The target was the Xcc1710-like domain-containing protein from Pseudomonadota.

Target sequence: MDITEDIADAKFMITGYKSDCVLINHEPHHKSVIVSPDTLISPWEVTDISQLSETTLASILDNHPENGLPEIVIMGTGETLILPEPKIIALFAQHQIGLETMNTSAACRTYGILVAEGRKATAAIIF

Starting minibinder: NSYSAKEYASMADTILFLAKEMFEKKGLSKKYKKSLEKMKDIFRKNGEFTEEVLEELVAAFREFGPEEDSERFRRMLRRLLPQ

Modelled complex:
Amino acid sequence: MDITEDIADAKFMITGYKSDCVLINHEPHHKSVIVSPDTLISPWEVTDISQLSETTLASILDNHPENGLPEIVIMGTGETLILPEPKIIALFAQHQIGLETMNTSAACRTYGILVAEGRKATAAIIF
Amino acid sequence: NSYSAKEYASMADTILFLAKEMFEKKGLSKKYKKSLEKMKDIFRKNGEFTEEVLEELVAAFREFGPEEDSERFRRMLRRLLPQ
């Protein structure tokens, strides 16, 4: 399924998804990714939600004066929703970052709409 | 067919999240629960995301949600219509 492509100012766009990959700028990524309008981490080493930690989330949670933190992270957990451990939820709250988990196809769509609306969003897609 | 039902359910999740987020930003509490319940009913009654379904969802949003945001919600939903 293709995602709308009219988001003009983002360097990295989710342009589609399939059961085994996400399309970023029309290129398939079959392993987990972290993507924002200006940053792409592919592959991301997380393959299961139980692997989330301060270390595996460092690329999202590390604050730099020039980069800032995302307003919201949309986490895609596969074909079904899988909730992260309470410590992970607390970690995002501690950094004042919204965390929303959903199945991967919903995550891809939600990320695309938030970016089109100018929101500072990051998608974390786990394969 | 099963592929179509999966995509419909996924799109419904996206739309419900977007509506909920817009309501929460405006501080609307019990009104948004009624609007989301109506949207869930609209999705249950329909099996495809069409222009007609989109307008029903916008009407449900407008009935209980921030009136000034109804056109923004419509624009978001149009991005999800099939080509």

All structures and outcomes described here were computed predictions, and no binding was measured at the bench.

## Variant 1: position 1

The first change was asparagine 1 to serine, at a binder terminus that made no lasting contact with the target. It was predicted to be tolerated, and the starting design remained the incumbent. Serine stayed clear of the target too, which probably explains the indifference.

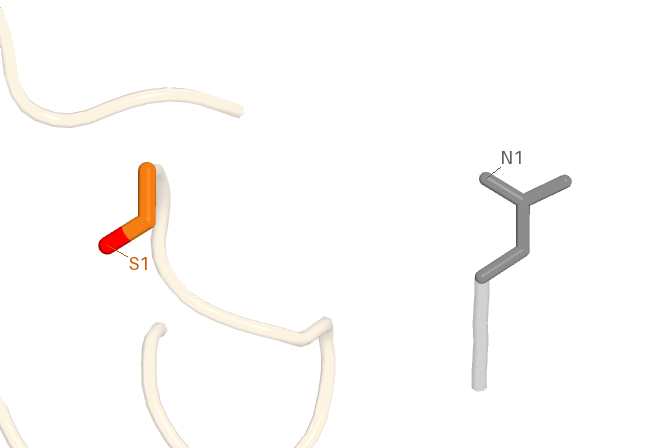
Asparagine 1 to serine, with the old binder laid onto the new pose, the old side chain gray and the new one orange; target residues, blue in close-ups, are too distant to appear here. Only one of the repeated predictions is pictured each time, with dashes for its possible hydrogen bonds; some don't hold up in repeat predictions, and the text doesn't count them.

## Variant 2: positions 7 and 79

Glutamate 7 to proline came with arginine 79 to glycine. Both old residues formed salt bridges, Glu7 in helix 1 with target Arg109 and Arg79 in helix 4 with target Asp6. The pair was predicted to be severely damaging and was dropped. The binder could no longer be placed reliably. Proline and glycine tend to destabilize helices, so the cause could have been the fold, the lost charges or both.

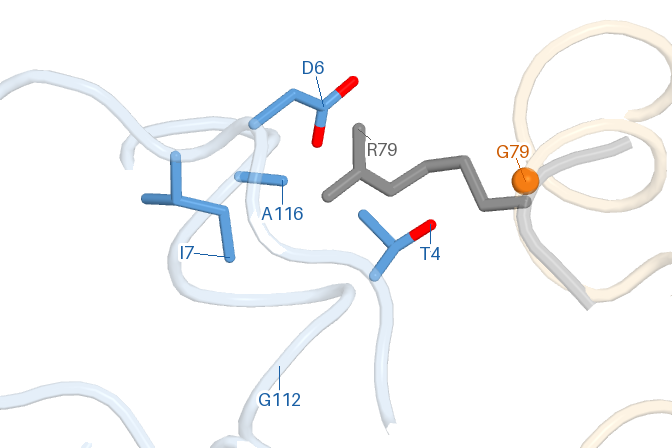
Arginine 79 to glycine, laid onto the earlier pose beside target Thr4, Asp6, Ile7, Gly112 and Ala116.

## Variant 3: position 15

Isoleucine 15 to valine trimmed a helix 1 residue with no persistent target contact. This was predicted to be strongly advantageous, and the variant became the incumbent. Valine did not engage the target either, but binder Arg79 now lay against target Ile113 and Ala116. The smaller side chain may have let the helices settle differently, though its own contacts offered no explanation.

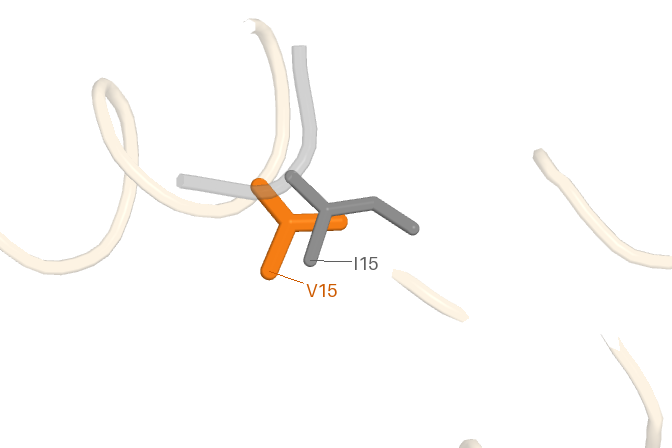
Isoleucine 15 to valine, with no target residue near enough to draw.

## Variant 4: position 21

Glutamate 21 to aspartate shortened a helix 1 acid that paired with target Arg119 but also sat near target Glu71. The change was predicted to be advantageous and was kept. Asp21 preserved the salt bridge without the close approach to Glu71, and binder Ser10 gained a hydrogen bond to target Asn103. The shorter reach probably reduced repulsion while retaining the attraction.

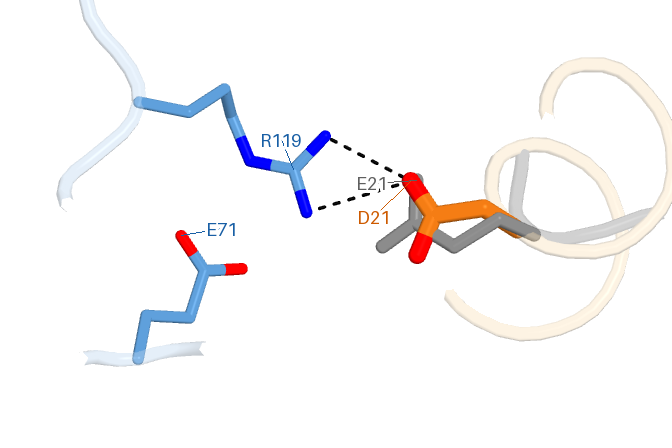
Glutamate 21 to aspartate, with target Glu71 and Arg119.

## Variant 5: position 72

In helix 4, arginine 72 to proline replaced a residue that only grazed target Glu117 in the incumbent. It was predicted to be tolerated, without displacing that design. Proline made no sustained contact. Apparently there was little to lose here, and the helix could accommodate the ring.

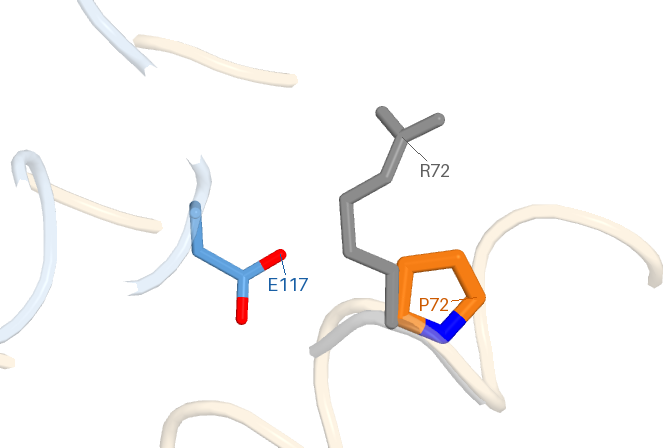
Arginine 72 to proline, with target Glu117.

## Variant 6: positions 14 and 48

Threonine 14 to valine was combined with glutamate 48 to asparagine. Thr14, in helix 1, hydrogen-bonded to the backbone of target Ala106 and to target Thr110, against which it also rested. Glu48 lay in a loop off the interface. Together the changes were predicted to be advantageous, and both were carried forward.

Val14 nestled against Ala106, while Asn48 remained uninvolved. Binder Tyr3 gained packing and a hydrogen bond with target Arg109, whereas binder Ser10 lost its hydrogen bonds to target Ser105, Arg109 and the Ala106 backbone. A nonpolar side chain may suit the surface around Ala106, but neither change was tried alone.

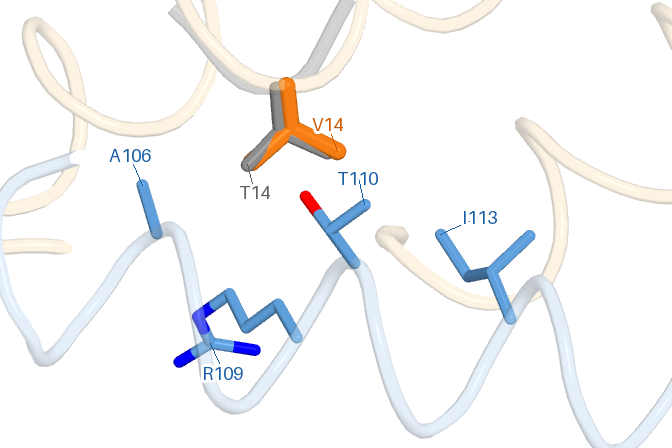
Threonine 14 to valine, with target Ala106, Arg109, Thr110 and Ile113.

## Variant 7: position 10

Serine 10 to alanine removed the hydroxyl from a helix 1 residue that hydrogen-bonded to target Asn103 and leaned on target Ala106. The change was predicted to be severely damaging, so serine stayed. Alanine only brushed those residues, suggesting that the hydrogen bond helped seat this end of the helix.

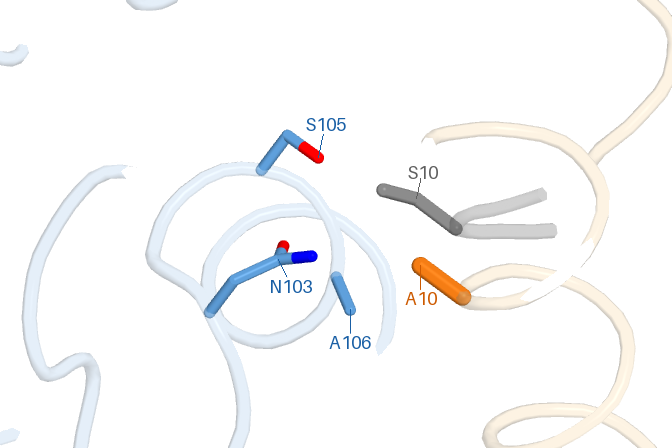
Serine 10 to alanine, with target Asn103, Ser105 and Ala106.

## Variant 8: position 2

Serine 2 to glutamate added a charge to the binder's opening loop, where serine had no regular target partner. It was predicted to be tolerated, and the incumbent stood. Glutamate found no partner either, presumably remaining in solvent.

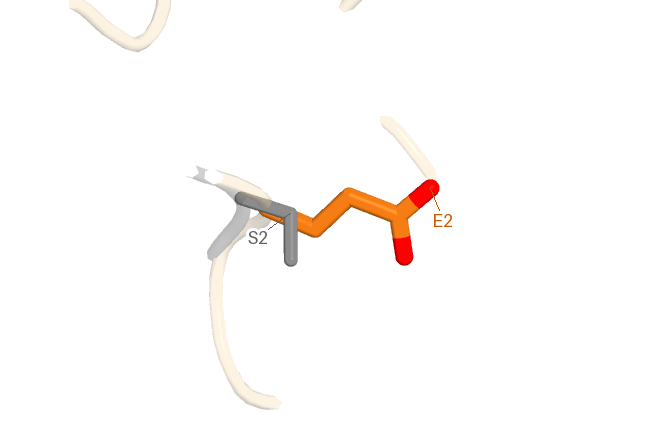
Serine 2 to glutamate, with no target residue close enough to show.

## Variant 9: positions 3, 24 and 70

This variant combined tyrosine 3 to glutamate, glutamate 24 to glycine and serine 70 to alanine. Loop residue Tyr3 touched target Met1 and Arg109, hydrogen-bonding to the latter. Neither Glu24 in helix 1 nor Ser70 in helix 4 held a target contact. The set was predicted to be tolerated but was not adopted.

None of the new residues engaged the target. However, binder Glu7 gained a salt bridge to target Arg109 and hydrogen bonds to target Tyr17 and Ser105, which may have offset the loss of the tyrosine.

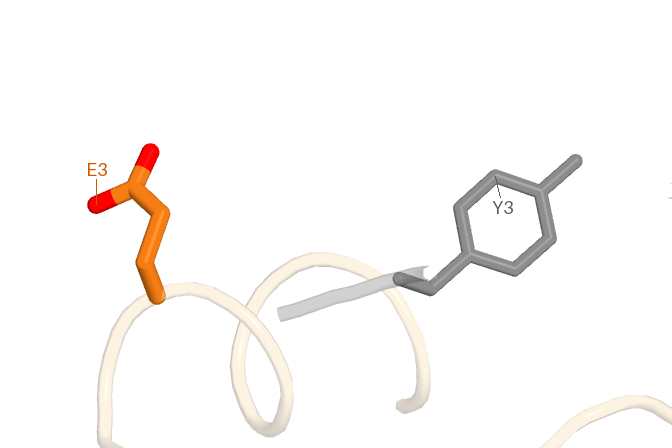
Tyrosine 3 to glutamate, with the old binder laid onto the new pose and no target residue within drawing range.

## Variant 10: position 20

Lysine 20 to arginine altered the helix 1 residue that formed a salt bridge with target Glu100. The swap was predicted to be neutral, and lysine was retained. Arginine made the same bridge, so either positive side chain seemed adequate.

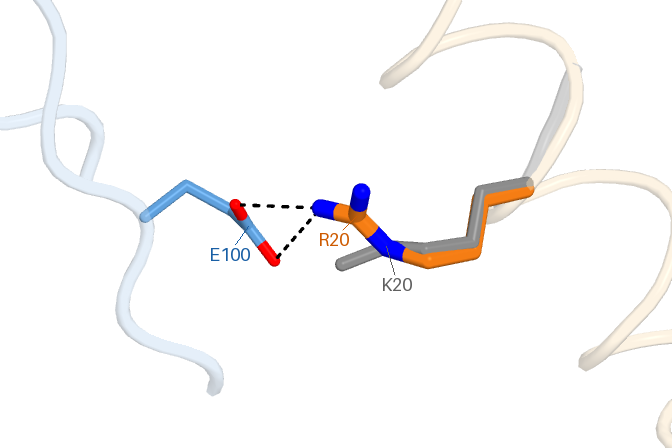
Lysine 20 to arginine, with target Glu100.

## Variant 11: position 47

Glycine 47 to glutamate put a side chain on a binder loop position with no stable target contact. This was predicted to be tolerated, leaving the incumbent unchanged. Glu47 also stayed out of the interface, and the loop apparently did not need glycine's flexibility.

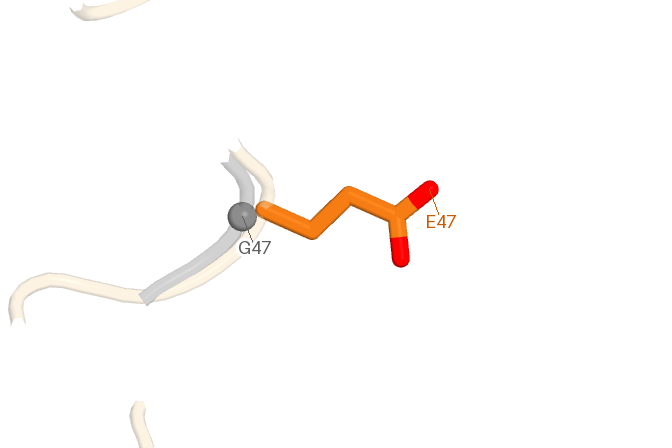
Glycine 47 to glutamate, too far from the target for any of its residues to be drawn.

## Variant 12: positions 17, 80 and 83

Phenylalanine 17 to serine came with leucine 80 to tyrosine and glutamine 83 to histidine. From helix 1, Phe17 sat among target Ile72, Ile74, Glu100, Met102, Thr110 and Leu114. Leu80 in helix 4 rested on target Arg109 and Ile113, and terminal Gln83 hydrogen-bonded to target Thr4. The combination was predicted to be highly damaging and was discarded.

The binder adopted another pose, with Ser17 against target Arg109, Tyr80 against target Met13 and Thr15, and His83 just reaching target His26. Removing the ring from its largely hydrophobic patch was a plausible cause, though the other changes could have contributed.

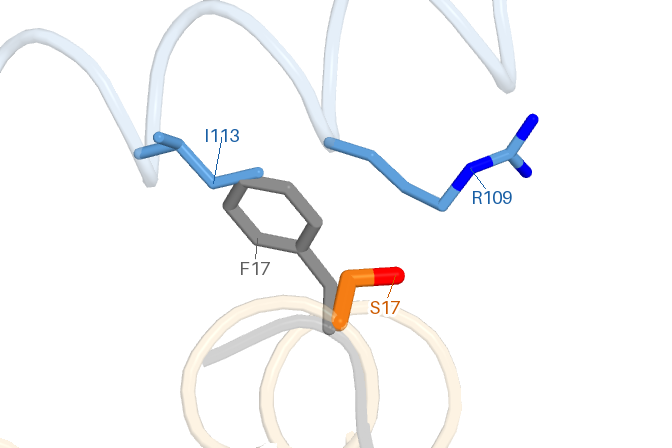
Phenylalanine 17 to serine, with the old binder laid onto the new pose near target Arg109 and Ile113.

## Variant 13: positions 2 and 10

Serine 2 to glutamate and serine 10 to alanine now appeared together. Ser2 had no target partner, while Ser10 hydrogen-bonded to target Asn103 and contacted target Ala106. Predicted to be severely damaging, the pair was set aside. No dependable pose emerged. The earlier single changes pointed to the missing Ser10 hydroxyl as the likely cause.

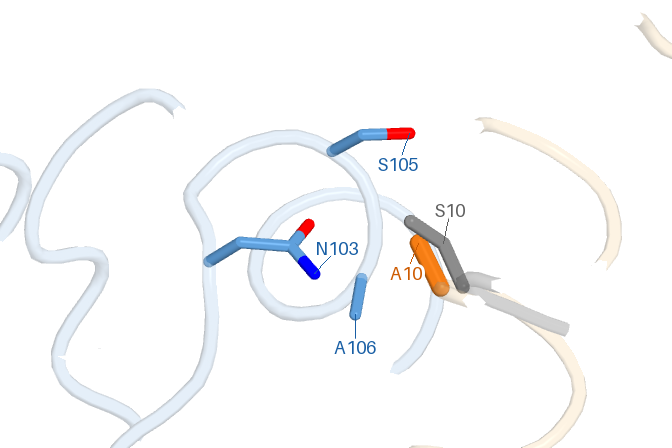
Serine 10 to alanine, laid onto the earlier pose beside target Asn103, Ser105 and Ala106.

## Variant 14: positions 6, 11 and 33

The changes were lysine 6 to arginine, methionine 11 to isoleucine and lysine 33 to glutamate. In helix 1, Lys6 formed a salt bridge with target Glu79 and Met11 lay against target Arg109. Lys33 in helix 2 had no consistent target contact. The trio was predicted to be advantageous and gave a new incumbent.

Arg6 and Ile11 kept their predecessors' contacts, and Glu33 stayed off the interface. Binder Asp13 gained a hydrogen bond to target Asn103, while binder Tyr3 lost its hydrogen bond to Arg109. Helix 1 may have seated more favorably, but no single change could be credited.

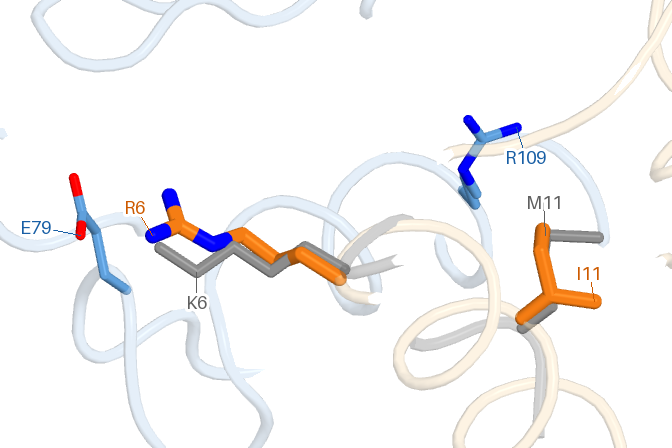
Lysine 6 to arginine and methionine 11 to isoleucine, with target Glu79 and Arg109.

## Variant 15: position 17

Phenylalanine 17 to asparagine replaced only the ring lodged among target Ile72, Ile74, Glu100, Met102, Thr110 and Leu114. It was predicted to be severely damaging, and phenylalanine was kept. The pose changed, with Asn17 hydrogen-bonding to target Arg119. Like serine, asparagine was probably too small and polar to anchor the binder on that patch.

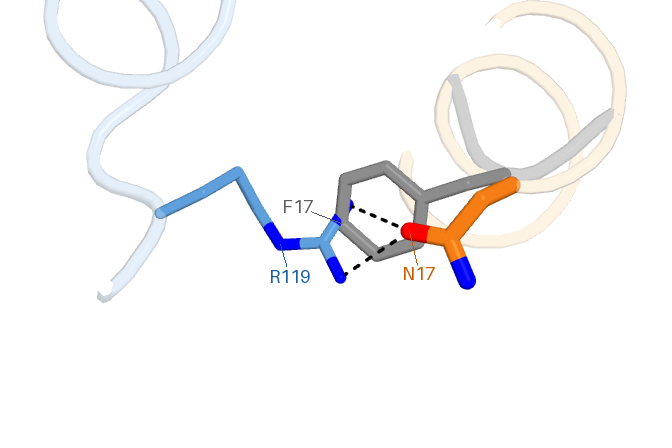
Phenylalanine 17 to asparagine, with the old binder laid onto the new pose near target Arg119.

## Variant 16: positions 3 and 21

Tyrosine 3 to phenylalanine accompanied aspartate 21 to asparagine. Tyr3 by now only skimmed target Arg109, while Asp21 held its salt bridge to target Arg119. The pair was predicted to be damaging, and the incumbent remained. Phe3 made the same glancing contact, and Asn21 offered Arg119 a hydrogen bond in place of the bridge. Losing the charge seemed the likelier cause, although that change was not isolated.

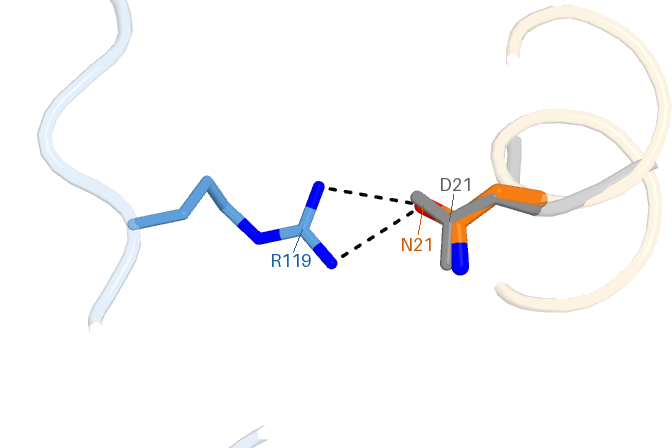
Aspartate 21 to asparagine, with target Arg119.

## The final design

Variant 14 was the best overall, predicted to be far better than the start and modelled with a confident interface. It carried lysine 6 to arginine, methionine 11 to isoleucine, threonine 14 to valine, isoleucine 15 to valine, glutamate 21 to aspartate, lysine 33 to glutamate and glutamate 48 to asparagine.

Final sequence: NSYSAREYASIADVVLFLAKDMFEKKGLSKKYEKSLEKMKDIFRKNGNFTEEVLEELVAAFREFGPEEDSERFRRMLRRLLPQ

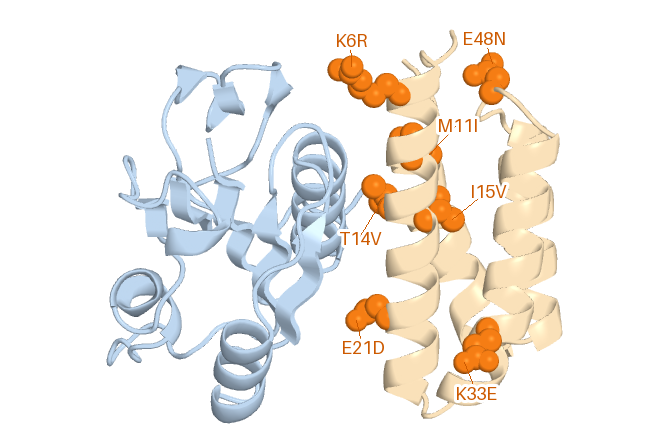
The final complex, with the target pale blue, the binder pale orange and side chains that differ from the start as orange spheres.

## What this target wants

The predictions favored a binder anchored through helix 1, with a large hydrophobic side chain at position 17, here phenylalanine, and a serine hydroxyl at 10 for target Asn103. At 21 they preferred a short acid that reached target Arg119 while avoiding target Glu71. Valine was favored over isoleucine at 15, despite lying outside the contact surface.

The best model also placed nonpolar residues at binder positions 11, 14 and 18 against target Arg109, Ala106 and Ile113, and positive residues at 6, 20 and 25 opposite target Glu79, Glu100 and Glu71, respectively. From helix 4, Met76, Arg79 and Leu80 covered target Ile113, while Arg72 and Arg75 paired with target Glu117, though Arg72 had earlier appeared dispensable.

The predictions disfavored small polar residues at 17 and alanine at 10. With less certainty, since these changes came in pairs, they also argued against neutralizing position 21 and against proline at 7 with glycine at 79.